Target, an SRPBCC family protein: MKYTCEITIDLPRDRMVAILDNPENMKHWQRGLESYKQISGQPRQEGAQMELAYQMGKRHLVMVETLIKYNPPHELHTTYDTKGVHNIQKNYFKEVDANTSKWISESEFQFSSFGMKLMGWLMPGAFRKQSQKYLEDFKRFAETGESVAGQ

Starting minibinder: MAGEVEFWILPVLAMEVANLAKKHKGRAPRKGRRRAKRLLRRARKALKEDDWDKAEDIIDDLKDEIEKSELSEQDVDELMNE

Co-folded model of the target and the binder:
Amino acid sequence: MKYTCEITIDLPRDRMVAILDNPENMKHWQRGLESYKQISGQPRQEGAQMELAYQMGKRHLVMVETLIKYNPPHELHTTYDTKGVHNIQKNYFKEVDANTSKWISESEFQFSSFGMKLMGWLMPGAFRKQSQKYLEDFKRFAETGESVAGQ
Amino acid sequence: MAGEVEFWILPVLAMEVANLAKKHKGRAPRKGRRRAKRLLRRARKALKEDDWDKAEDIIDDLKDEIEKSELSEQDVDELMNE
């Protein structure tokens, strides 16, 4: 499953990307994040891996982030792996003007074709809808400081 | 950086269902297929209502039914198309 979402953020590109690239900020725009830990390589090194732990209701989810391309402020690309689900996340950042930036998120989920069919039946349009919500949580944090932590 | 975590629960649950159904090849009994249909419909409703905890519980019940009645991927696929 492959899709693209975008959002406009009322900040200069360098500032928006600096907020995005700071792992201490993740708890403010990623619902349920409990911890992150470098497990391989160095921060901001291509090939480096980080373990992310989330609590989402009853379920505890652990995933591995792999840094694929580190080229701020232009692009940042990562992959995510948990329980046989693989996600390829390609992020591009554009200047709209001196005070406004655009985040273009290209995402691809890879798992079984039957699992994909079941998911599409259970929640049509789920991938794009949830990705857009995720971008909106970042926009709110980056522009206003409003945090999702403790919600 | 990371993908939407609340969303990640859904692909993970779908993979768990797929892995269980993959174990079975035949056609499940009619009673088991009817129970699975009700669980699928209830899970879909819970997700439409943004009730992720309820949806997760119902999908766990669906996993139990797949094991108990030996529902195959073909059985579940047919139920989704009814």

Every structure and binding outcome here comes from prediction, with nothing measured in the lab.

## E6R

Binder residue E6, early in helix 1, rests against the target's M56, and this substitution reverses its charge. The variant scores about level with the starting design. R6 keeps the M56 contact, which suggests that charge matters little here. E6 stays.

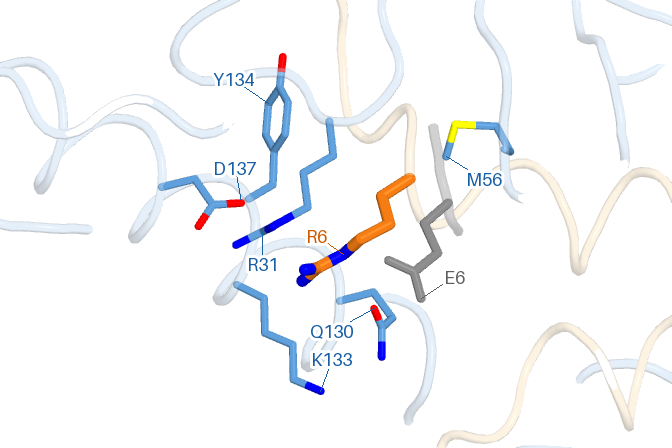
E6R, with the old side chain in gray, the new one in orange and target residues, including M56 and Q130, in blue. Dashes in these pictures mark polar contacts in a single prediction; only those that persist from model to model count as bonds in the text.

## E16D

This substitution shortens a helix 1 side chain that forms a salt bridge with target R59. The result is a poorer predicted binder than the starting design and is dropped. D16 still pairs with R59, but binder I9 loses its packing there, among other shifts. The shorter acid may hold the arginine in a less useful position.

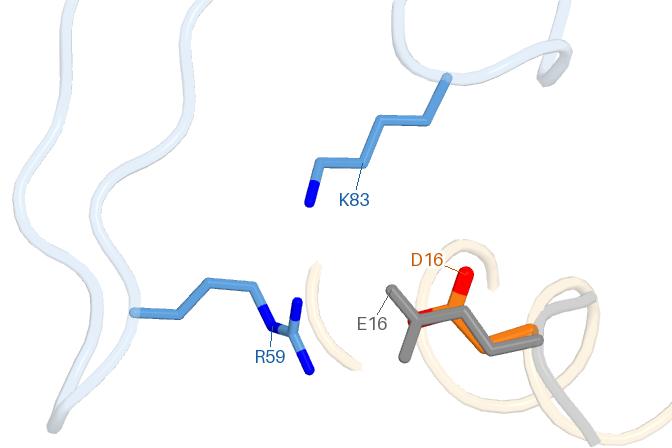
E16D beside target R59 and K83.

## I59W

In binder helix 3, I59 only grazes target L122. Replacing it with tryptophan leaves predicted binding essentially unchanged, so I59 remains. W59 reaches target L118 and L122, while binder M80 loses contact with target F114. The gains and losses may cancel.

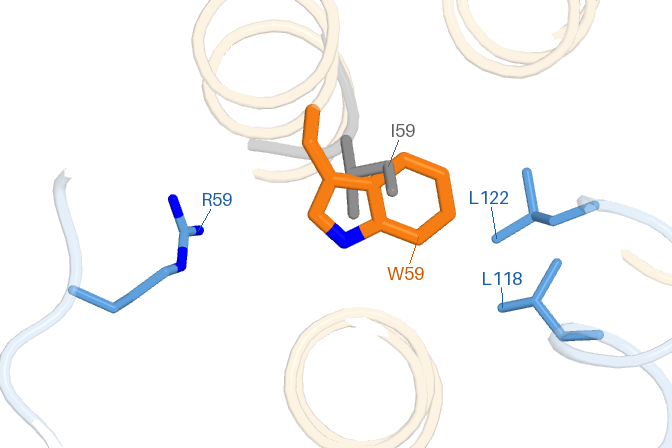
I59W with target R59, L118 and L122.

## L13E

Binder L13, on helix 1, makes only marginal contact with target R59. With glutamate here, the variant is inferior by the score to the starting design and is set aside. E13 hardly engages R59 either, and the salt bridge from binder E16 disappears. The extra acid seems to disturb an existing pairing without supplying its own.

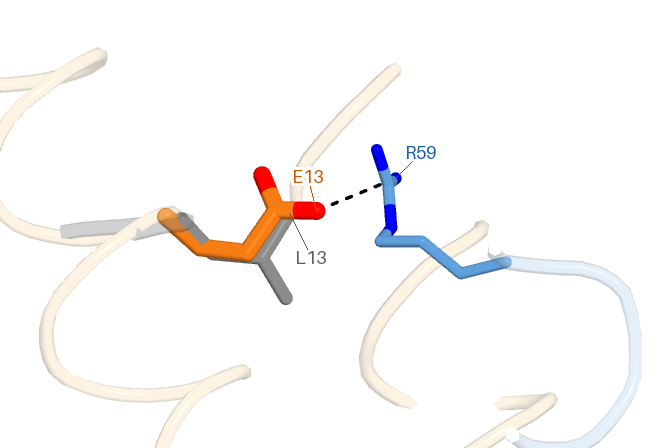
L13E near target R59.

## E56F

Phenylalanine replaces binder E56, a helix 3 residue that lies against target R59 and forms a salt bridge with it. This variant is a better predicted binder and becomes the best design so far. F56 still packs against R59 and adds a backbone hydrogen bond to it. Binder E16 loses its salt bridge to R59, but binder K63 no longer holds a like charge close by. An aromatic face against the arginine, together with less repulsion, plausibly outweighs the lost ion pairs.

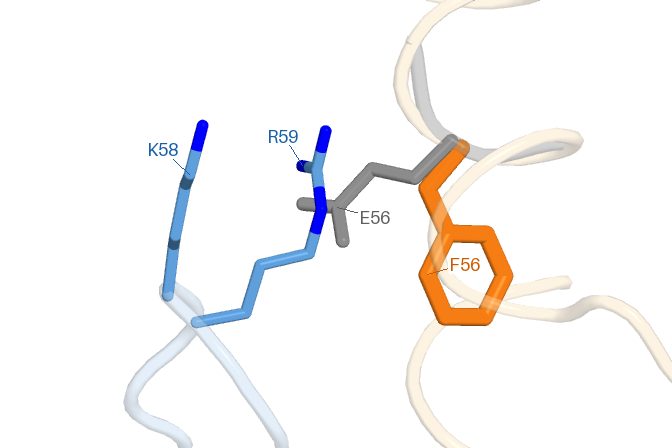
E56F with target K58 and R59.

## I9D

On binder helix 1, I9 sits against target M56 and R59. Substituting aspartate gives a far poorer predicted binder than the E56F design, and I9 is retained. D9 still touches M56 and forms a salt bridge with R59, while binder D57 loses its own bridge to that residue. The likely cost is burying a charge beside methionine, with one salt bridge merely traded for another.

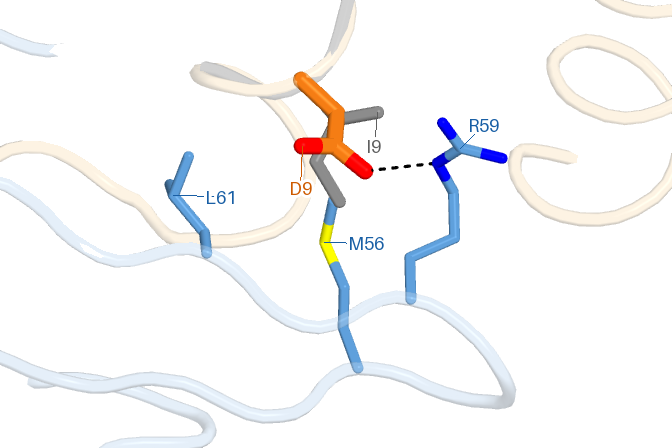
I9D among target M56, R59 and L61.

## F56V

Binder F56, with its packing and backbone hydrogen bond to target R59, is cut down to valine. By the score, the variant is inferior to the best design so far, which keeps F56. V56 has no consistent contact with the target. The binder's E16 salt bridge returns, as does the close approach of its K63 to R59. Hydrophobicity alone appears insufficient at this position without the reach of the ring.

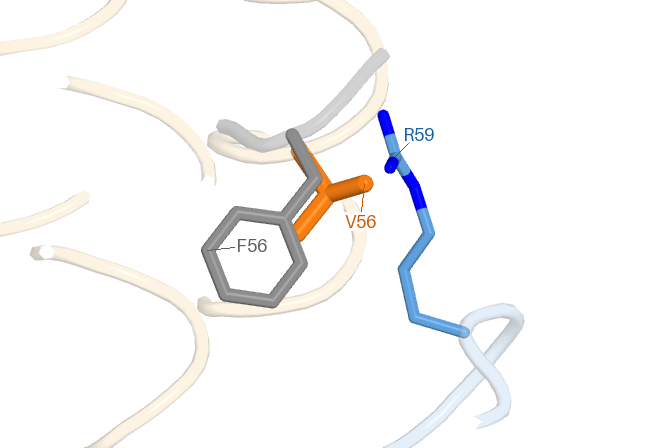
F56V next to target R59.

## L10I

Binder L10 lies against target M119 and M123, and here becomes its β-branched isomer. A poorer predicted binder results, so leucine stays. I10 touches the same two methionines, and the contacts do not explain the drop. Isoleucine's different shape or lower helix propensity could contribute.

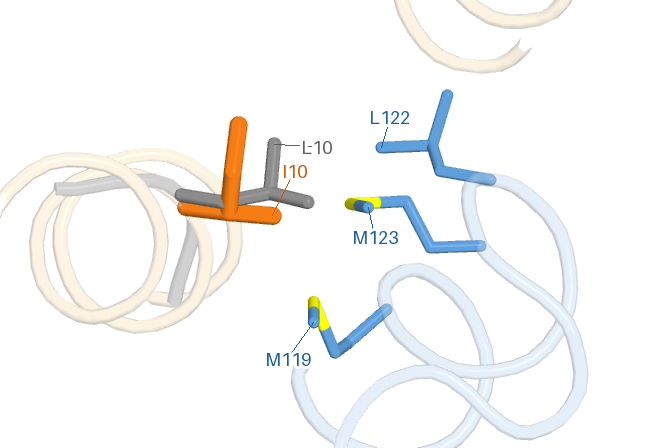
L10I with target M119, L122 and M123.

## M15N

Farther along binder helix 1, M15 contacts target G84 and F111. The variant with asparagine here is superior by the score, and M15N joins E56F in the best design so far. N15 keeps the F111 contact and hydrogen-bonds to both the backbone and the side chain of target S112. A short amide probably suits this loop because it satisfies polar groups that methionine cannot.

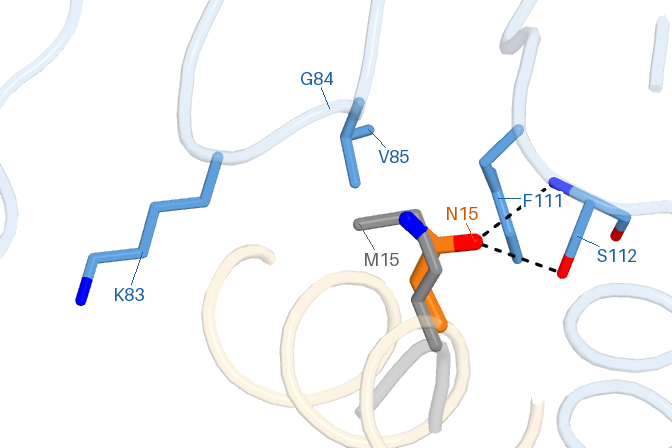
M15N with target G84, V85, F111 and S112.

## V12L

This substitution enlarges binder V12, which leans on target K83 from helix 1. Compared with the best design so far, the variant is a poorer predicted binder and is not kept. L12 touches target T82 and V85 as well as K83, but the binder's N-terminus shifts, with M1 leaving target Y80 and Y134 and A2 leaving target F109. The added bulk may change how the helix sits.

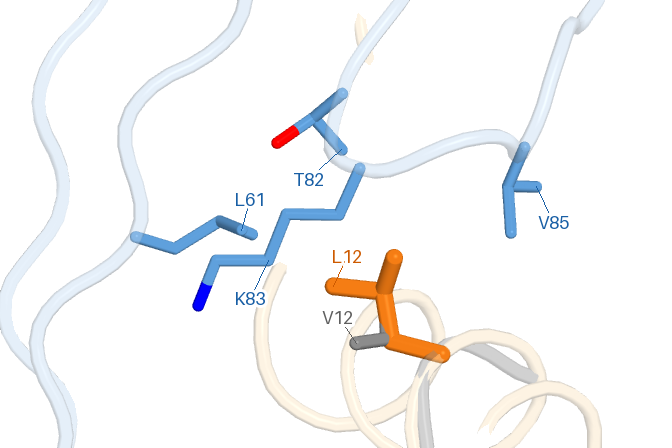
V12L beside target T82, K83 and V85.

## E4V

In the binder's N-terminal loop, E4 touches target R31 and K133, forms a salt bridge with R31 and lies near the like-charged D137. Valine makes no real difference to the score, and E4 stays. V4 rests on target Y134 instead, while binder M1 and A2 lose some packing. Removing an attraction and a repulsion together may leave little net effect.

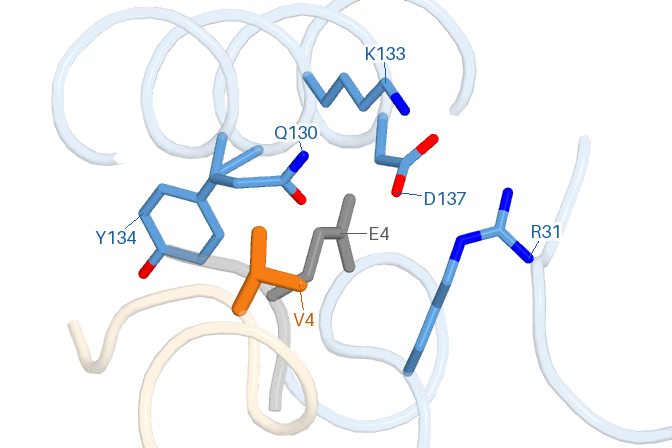
E4V with target R31, K133, Y134 and D137.

## L10Y

Tyrosine takes the place of binder L10 against target M119 and M123. The score marks this variant as inferior to the best design so far, and it is discarded. Y10 keeps M119 but exchanges M123 for Q130, and the contacts of the binder's N-terminus rearrange. Taken with L10I, this suggests that the methionine patch prefers the particular shape of leucine.

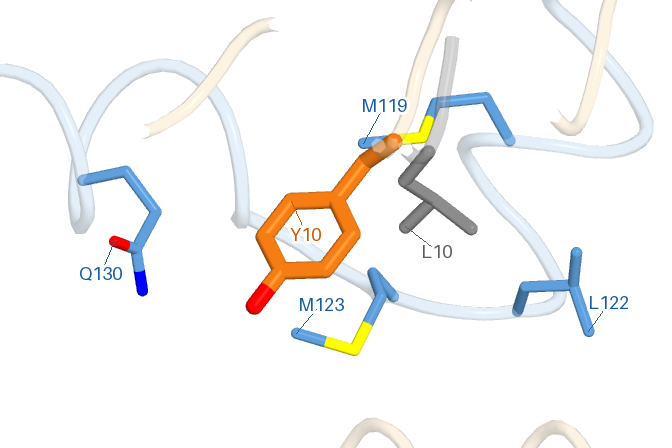
L10Y with target M119, M123 and Q130.

## A2I

Binder A2, in the N-terminal loop, touches target F109 and makes a backbone hydrogen bond to target S131. With isoleucine, the variant is a comparable predicted binder and is not carried forward. I2 packs against target Q89, F109, S131 and Y134, but the S131 hydrogen bond goes, as does the one between binder F56 and target R59. The wider packing may only compensate for those losses.

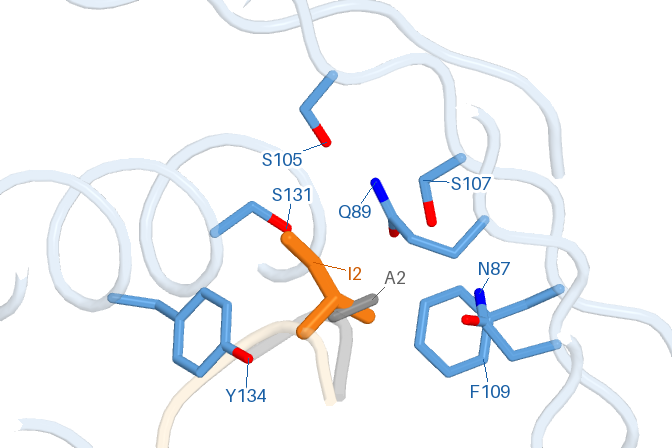
A2I among target Q89, F109, S131 and Y134.

## E6D

Binder E6, which lies on target M56, is shortened with its charge intact. The score holds about steady, and E6 is kept. D6 contacts M56 just as glutamate and arginine do, so the position appears tolerant of changes in both length and charge.

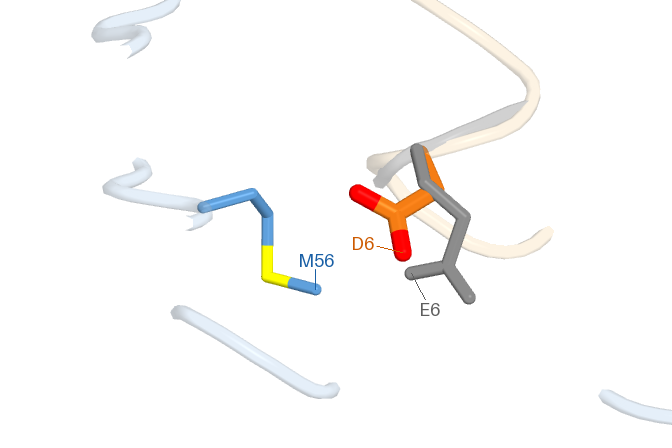
E6D beside target M56.

## P11I

Binder P11 sits within helix 1, facing target V85, F111 and M119. Substituting isoleucine yields a better predicted binder, and P11I is added to E56F and M15N. I11 retains all three contacts and extends to target F109 and F127. Elsewhere, binder I9 gains target L61, while binder F7 loses target F109 and binder E4 loses target R31. Fuller occupation of the hydrophobic pocket is a likely reason for the gain, and restoring a backbone NH may also steady the helix.

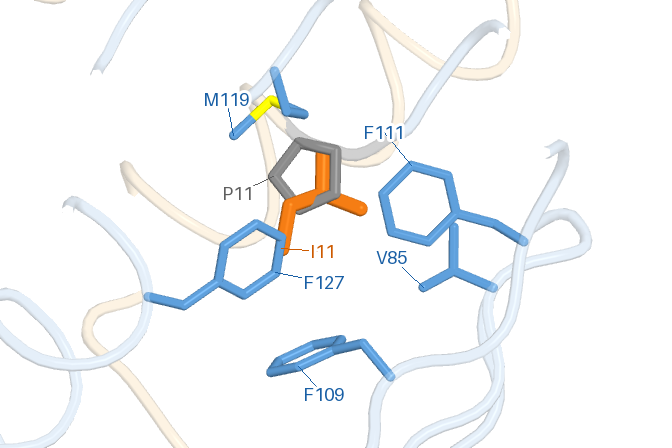
P11I with target V85, F109, F111, M119 and F127.

## E4I

Binder E4 now touches target K133, hydrogen-bonds to the backbone of Y134 and remains near D137. An isoleucine here scores on a par with the best design so far, which stands. I4 packs against K133 and Y134, and binder F7 regains target F109. As with valine, trading polar interactions for nonpolar contact seems to be an even exchange.

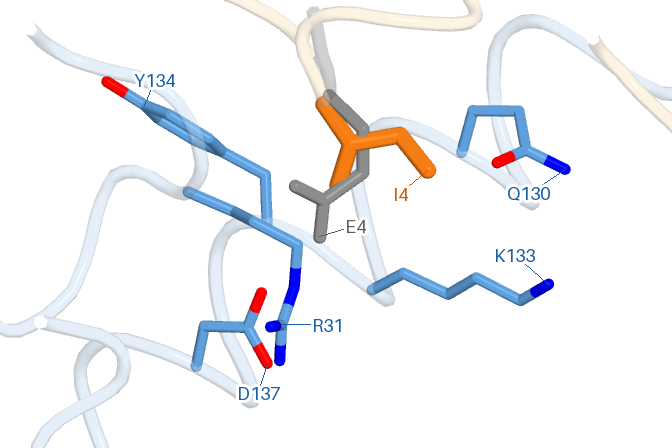
E4I with target K133, Y134 and D137.

## The final design and what the target favors

The best design overall carries P11I, M15N and E56F: MAGEVEFWILIVLANEVANLAKKHKGRAPRKGRRRAKRLLRRARKALKEDDWDKAFDIIDDLKDEIEKSELSEQDVDELMNE

It is a far better predicted binder than the starting design, and its interface is modelled with confidence.

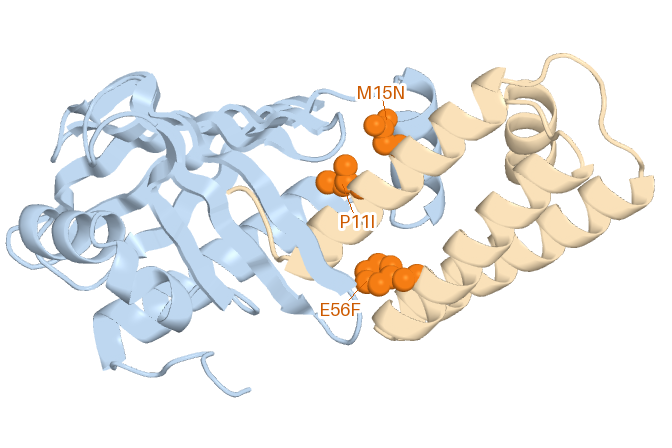
The final complex, with the target in pale blue, the binder in pale orange and the side chains of I11, N15 and F56 as orange spheres.

The predictions favor a largely hydrophobic face on binder helix 1. F7 lies against target M119 and F127, and W8 against a cluster that includes target M63, Y80 and F109, although neither binder position is varied here. Position 9 does much better with isoleucine than aspartate beside target M56. Position 10 prefers leucine against target M119 and M123, and position 11 benefits from isoleucine reaching target F109 and F127. Position 12 favors compact valine over leucine, and position 15 a short amide that can hydrogen-bond to target S112.

Around target R59, the predictions favor an aromatic ring at binder position 56, with L13 and E16 left in place. Binder helices 2 and 4 cover target F114, L118, W121 and L122, but their contribution is untested. Binder positions 2, 4, 6 and 59 tolerate the substitutions tried without benefiting from them.

The changes to avoid are acids at binder positions 9 and 13, shorter side chains at 16 and 56, β-branching or an aromatic ring at 10, and extra bulk at 12. A new salt bridge or additional contacts do not by themselves improve predicted binding, so each substitution is best judged together with what it displaces.